Designing a minibinder against a thioredoxin family protein

The target was a thioredoxin family protein from Bacillaceae.

Target sequence: MIELQPKQWTEFTKQHGVHYVYFYTPLCGTCQLATKMLKVVGEALDVNIFSCNLNFIPEKARQYEIESVPCLTIWRDGTIIEKIYAFHSVQHLYEIIKRYE

Starting binder: MEEERESREERRLARIIRVFREIMEEEARKVRAAGGNEGARREFEQTVRQLDRILDELMRILEPEGFSDVFERAYARLKARRARLVRAVQ

Modelled complex:
Amino acid sequence: MIELQPKQWTEFTKQHGVHYVYFYTPLCGTCQLATKMLKVVGEALDVNIFSCNLNFIPEKARQYEIESVPCLTIWRDGTIIEKIYAFHSVQHLYEIIKRYE
Amino acid sequence: MEEERESREERRLARIIRVFREIMEEEARKVRAAGGNEGARREFEQTVRQLDRILDELMRILEPEGFSDVFERAYARLKARRARLVRAVQ
């Protein structure tokens, strides 16, 4: 899982195709399990999932209307097309991401 | 073609196993850093249970894709390492 630094956001939003950004904070208890689930799902599907620590760049939560963490966002051509707040299971996340692969 | 497919799946499994190992080692380090207190041990045990569920789900997802003998051996090694880490933090 690759942490997306503040300076990388401009180039990230110019990328074509489907991309995944996971928003979290270090003190978020439910984020600990969500992070483990996404690390495994990313390796199982051989996809890169970017991560964004909202403690370092809180304006992104406002800009992209991230209502809570953990939040997985799915991007197409620089635009969010789906937000996932419910991390029910590895199978659930696997099926969501596989749909776009 | 059969050898290339098997090699790709072996590399995929190796990456998955590495992620599980890294998570377990990091959580064990947290217990050691906390001096092994009761709260830290409970959190480690919870993490182990979560990883067991994650691994079981992943096996169900991947089994239909033909991960037979290689996966079973990797799974056995991961469970053995899990058992050692659990004992080490008790």
């Amino acid at each position: 899982m690759i942490e997306l630094q503040p300076k990388q956001w401009t180039e990230f939003t110019k990328q074509h195709g489907v991309h995944y950004v996971y928003f979290y904070t270090p003190l978020c208890g439910t984020c600990q399990l969500a992070t483990k689930m996404l690390k495994v799902v990313g390796e199982a599907l051989d996809v890169n999932i970017f991560s964004c620590n909202l403690n370092f760049i809180p304006e992104k939560a406002r800009q992209y209307e991230i209502e809570s963490v953990p939040c997985l966002t799915i991007w197409r051509d620089g635009t969010i097309i789906e937000k996932i707040y419910a991390f029910h299971s590895v199978q659930h996340l696997y099926e969501i991401i596989k749909r776009y692969e | 073609m059969e050898e290339e497919r098997e090699s790709r799946e072996e590399r995929r499994l190796a990456r998955i196993i590495r992620v599980f190992r890294e998570i377990m080692e990091e959580e064990a380090r947290k217990v050691r850093a906390a001096g092994g207190n009761e709260g830290a041990r409970r959190e480690f045990e919870q993490t182990v249970r979560q990883l067991d569920r994650i691994l079981d789900e992943l096996m169900r997802i991947l089994e239909p894709e033909g991960f037979s003998d290689v996966f079973e051996r990797a799974y056995a090694r991961l469970k053995a390492r899990r058992a050692r880490l659990v004992r080490a933090v008790q």

All structures and effects on binding described here came from computer prediction, not laboratory measurement.

1. The first design was Q50V+E57L, in the binder's second helix. Q50 had rested against target L33, while E57 had touched target V90 and hydrogen-bonded to the backbone of V90 and Q91. Against the starting binder, the variant lost heavily on predicted affinity. It could not be placed reliably on the target. Leucine's side chain cannot form hydrogen bonds, a plausible cause, though Q50V may have contributed.

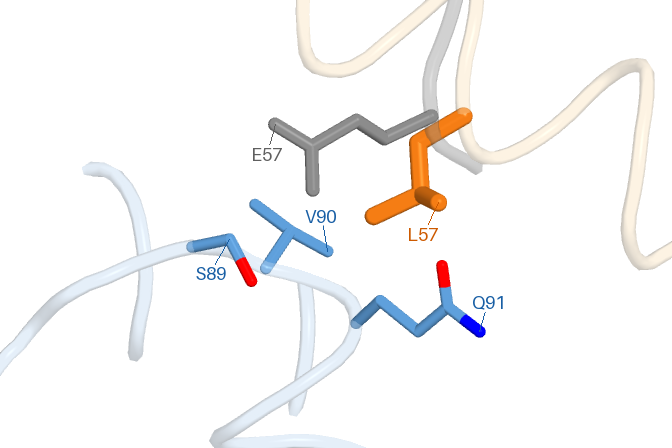
E57L laid onto the starting pose near target S89, V90 and Q91, with the old side chain gray, the new one orange and target residues blue. Here and below, any dashes link polar atoms that lie close in one sampled model; the text counts only contacts that most of the models share.

2. I54M+E57Q revisited E57 and replaced I54, which had packed against target K36, M37, V40 and V90. Predicted binding improved, and this became the working design. M54 kept those neighbors except V40, and Q57 still hydrogen-bonded to the V90 backbone, although binder E65 lost its hydrogen bond to target Y94. Flexible methionine or uncharged glutamine may have fitted better, but neither was tried alone.

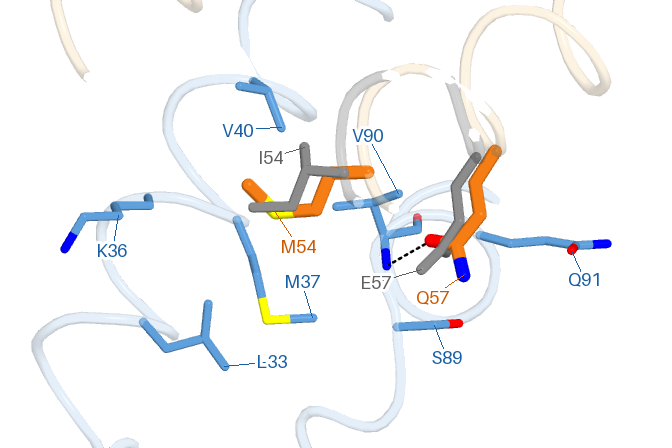
I54M+E57Q among target L33, K36, M37, V40, S89, V90 and Q91.

3. In I17T+T47A+L62F+S68G, T47 had touched target K36 and L62 target Y94, while I17 and S68 had no lasting contacts. The computed outcome was about flat for binding, so the working design stayed. A47 only grazed K36, and F62 brushed target A44 and Y94. Added contacts from binder R15 and V19 may have compensated.

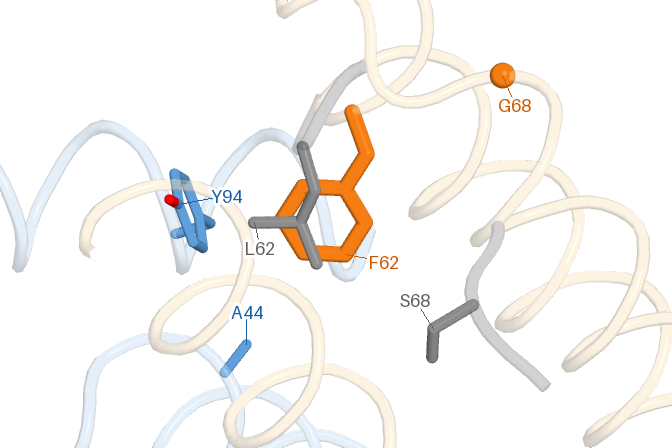
L62F+S68G, with target A44 and Y94.

4. R15Y+V19A altered the first helix, where R15 had formed salt bridges with target E43 and D46, and V19 had leaned on E43. Recognition of the target was predicted to deteriorate sharply. No dependable bound arrangement emerged. Losing a positive charge beside these acidic residues was a likely cause, though the smaller alanine could also have mattered.

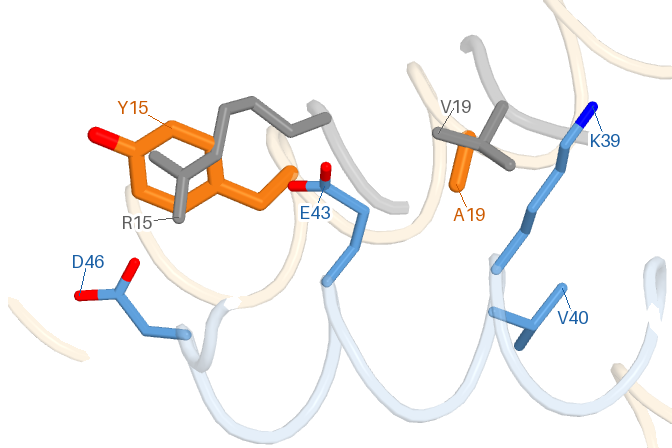
R15Y+V19A near target K39, V40, E43 and D46.

5. S7R+L85K replaced residues in the first and third helices, neither in steady contact with the target. The variant was expected to bind less strongly than the working design. Neither new residue engaged the target, and binder V19 and Q57 even gained contacts, so the interface did not explain the decline.

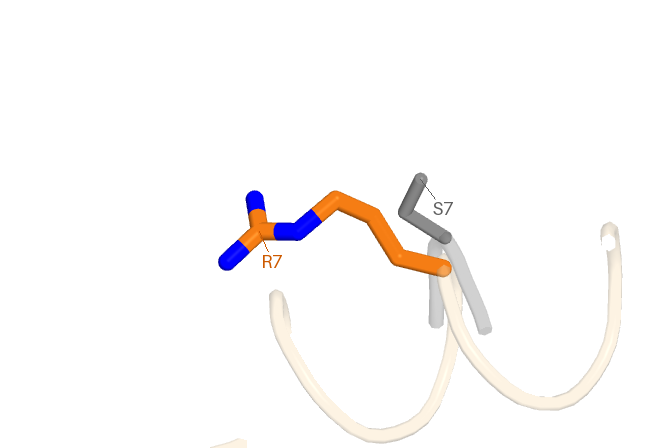
S7R, with no target residue close enough to draw.

6. M1S+E2P+R60G+P64E changed residues that had no stable hold on the target. Following these substitutions, the modelled target was bound about as well as by the working design, which was retained. The new residues also stayed off the interface, probably explaining the tolerance despite some reshuffled contacts along the first helix.

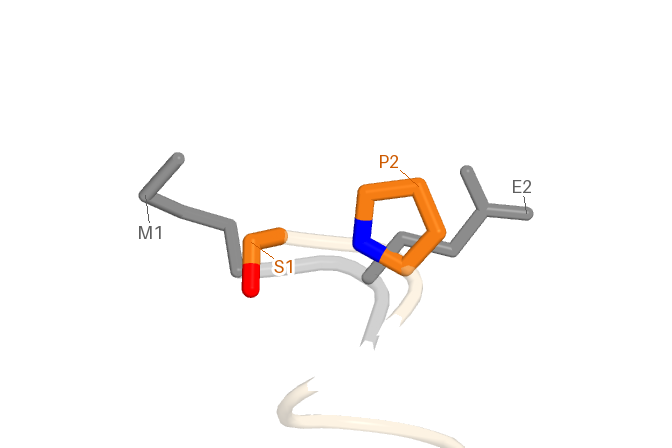
M1S+E2P, with no target residue within drawing distance.

7. K30H+L62F replaced K30, which had no regular target partner, and L62, which had lain against target Y94. Against the working design, the variant lost on predicted affinity. F62 packed against target A44 instead, H30 stayed unengaged, and binder E27 lost its salt bridge and packing with target K36. Since L62F had also appeared in the neutral third design, its effect may have depended on its companions, or K30H was responsible.

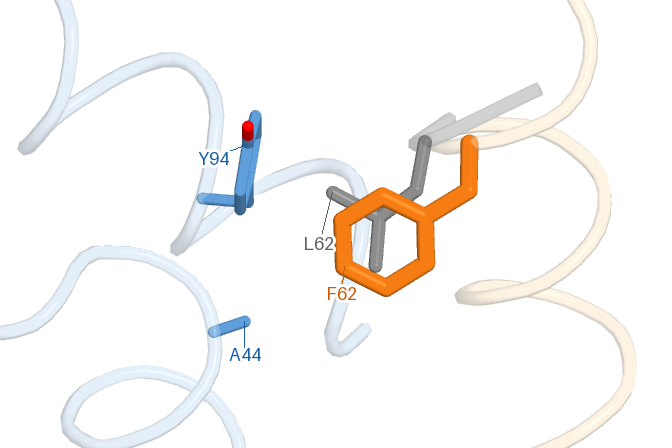
L62F beside target A44 and Y94.

8. In V19A+F20L, V19 had touched target E43 and F20 had covered target V40. Predicted binding suffered. A19 still reached E43, but L20 hardly met V40, and binder E27 stopped packing against target K36. The smaller side chains probably filled the interface less well, although their effects could not be separated.

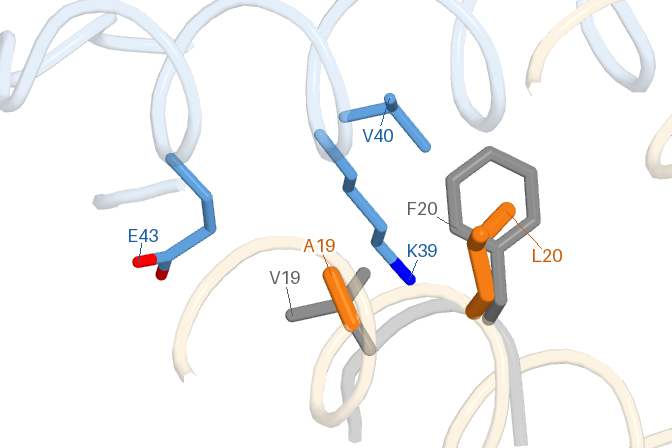
V19A+F20L facing target K39, V40 and E43.

9. I16S+V19I+I61F+L62I spanned both contacting helices. On the target, I16 had touched E43 and A44, V19 had met E43, I61 had met Q91 and Y94, and L62 had met Y94. The computed outcome was strongly negative for binding. No trustworthy complex was found. Serine may have removed useful nonpolar surface, or the reshaped side chains may have fitted poorly.

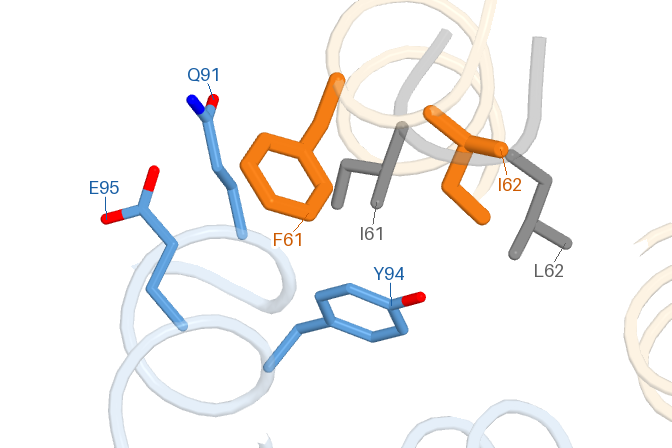
I61F+L62I near target Q91, Y94 and E95.

10. Of the residues replaced in M1S+R11A+I23L+M59Y, only I23 had consistently touched the target, at K36. Recognition was predicted to continue essentially unaltered, and the working design stood. L23 kept that contact, the other new residues made none, and binder V19 picked up target V40. Leucine presumably suited the hydrocarbon stretch of the lysine much as isoleucine had.

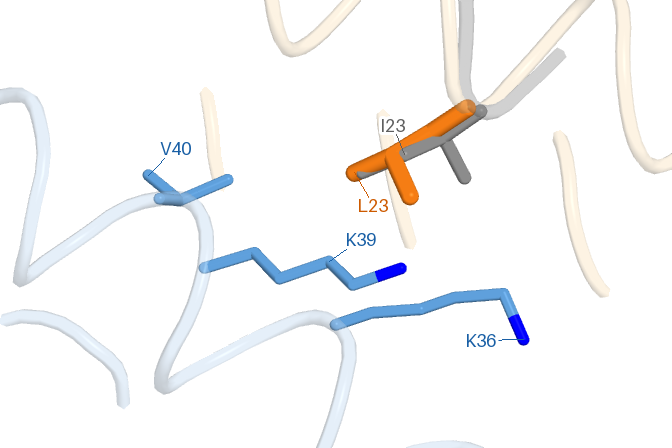
I23L alongside target K36, K39 and V40.

11. In F20L+E27G, F20 had sat on target V40, while E27 had packed against target K36 and formed a salt bridge with it. The variant was expected to bind less strongly. L20 again only skimmed V40, and G27 lost K36, which instead hydrogen-bonded to binder T47 and Q50. Both designs containing F20L declined, suggesting that the aromatic ring mattered, but removing a charge and putting glycine in a helix could also have hurt.

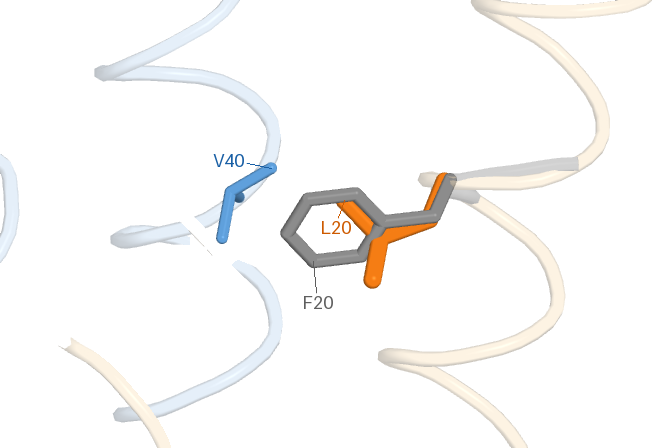
F20L opposite target V40.

12. Next came R12I+I16V+V19M+L58F. R12 had hydrogen-bonded to the backbone of target A44, I16 had touched target E43 and A44, V19 had touched E43, and L58 had met target V40 and V90. Following these substitutions, the modelled target was bound worse than by the working design. I12 touched A44, V16 met V40 and A44, M19 added target K39 and V40, and F58 added target V41, A44 and Y94. However, R12's hydrogen bond vanished, as did the salt bridges from binder R15 to E43 and binder E27 to target K36. Broader packing and new hydrogen bonds elsewhere apparently did not repay those losses.

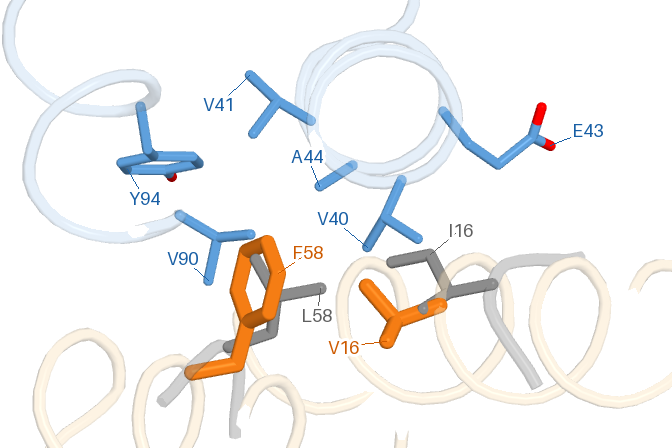
I16V+L58F among target V40, V41, E43, A44, V90 and Y94.

13. E26L+L62D replaced E26, which lacked a steady target contact, and L62, the neighbor of target Y94. Against the working design, the variant lost on computed affinity. Neither new residue held on to the target, though binder R18 gained a salt bridge with target E43. Short, charged aspartate was probably a poor replacement for leucine beside an aromatic ring.

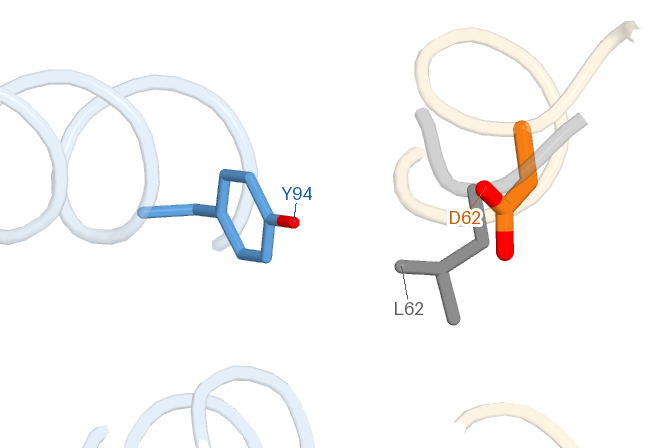
L62D near target Y94.

14. In R11A+T47A+D56E+L58V, T47 had touched target K36 and L58 target V40 and V90, while R11 and D56 had no persistent contacts. Predicted binding improved, making this the new working design. V58 retained only V40, A47 scarcely reached K36, and A11 and E56 remained unengaged. These contacts did not explain the gain. Alanine's preference for helices may have helped, though T47A had also been in the neutral third design.

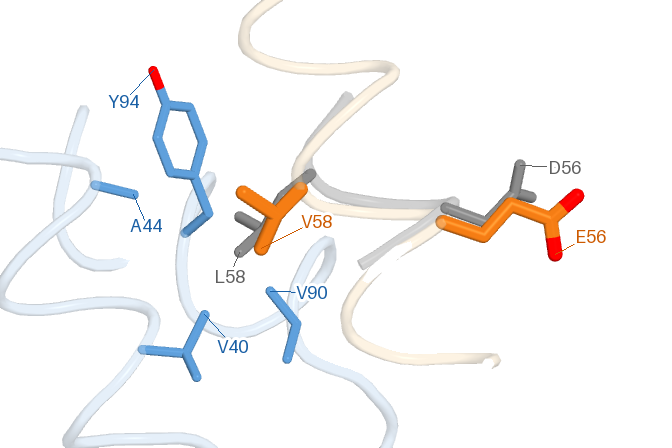
D56E+L58V, with target V40, A44, V90 and Y94.

15. R12K+K30E+Q57I+I61E followed. R12 and Q57 had hydrogen-bonded to the target backbone at A44 and V90, respectively, K30 had grazed target Q32, and I61 had rested on target Y94. The computed outcome was severely negative for binding, with no reliable placement on the target. As in the first design, position 57 lost its polar side chain, but a charge beside Y94 or the other substitutions could equally have been responsible.

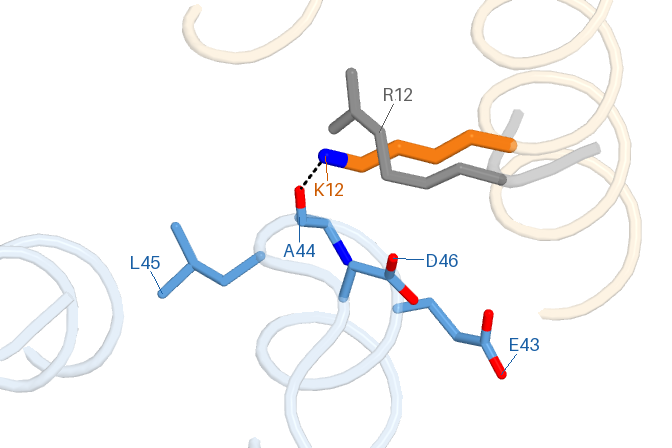
R12K near target E43, A44, L45 and D46.

16. In V19E+K30M, V19 had packed against target K39 and E43, and K30 had lightly touched target Q32. Recognition was predicted to deteriorate greatly. E19 put a negative charge close to E43, M30 made no lasting contact, and binder M54 lost a contact with target V40 that the working design had regained. Repulsion between the glutamates was the likeliest cause.

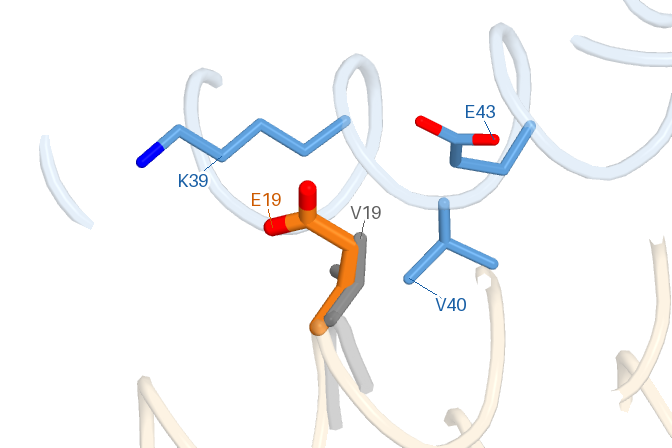
V19E facing target K39, V40 and E43.

The best design overall was the fourteenth, which carried R11A+T47A+I54M+D56E+E57Q+L58V relative to the start. It was predicted to bind better than the starting binder, with a confidently modelled interface.

Final binder: MEEERESREEARLARIIRVFREIMEEEARKVRAAGGNEGARREFEQAVRQLDRMLEQVMRILEPEGFSDVFERAYARLKARRARLVRAVQ

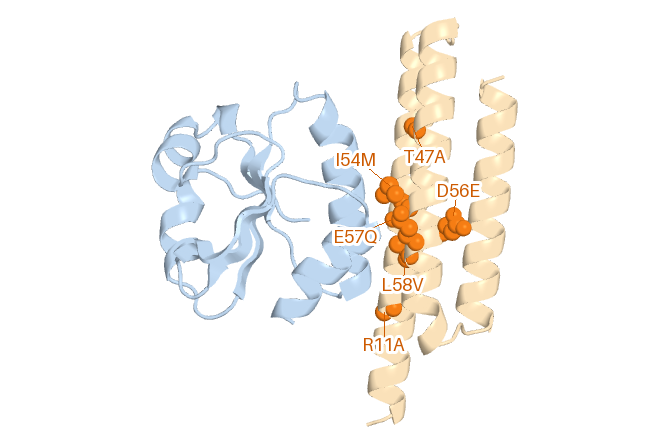
The final complex, with the target pale blue, the binder pale orange and side chains that differ from the start as orange spheres.

The predictions favored a nonpolar binding face edged with polar contacts. On the binder's first helix, that meant I16 against target E43 and A44, an uncharged V19 against K39 and E43, a large aromatic F20 over V40, and isoleucine or leucine at position 23 against K36. On the second, M54 covered target K36, M37, V40 and V90, a compact V58 met V40, I61 met Y94, and Q50 rested on L33. Among the polar contacts, positive R15 paired with target E43 and D46, and negative E27 with target K36, while R12 and Q57 hydrogen-bonded to the target backbone at A44 and V90.

The predictions disfavored designs with acidic residues at binder positions 19, 61 or 62, a smaller residue at 20, a nonpolar one at 57, or extra packing at the expense of salt bridges. Because every design combined substitutions, these preferences for individual positions remained inferences.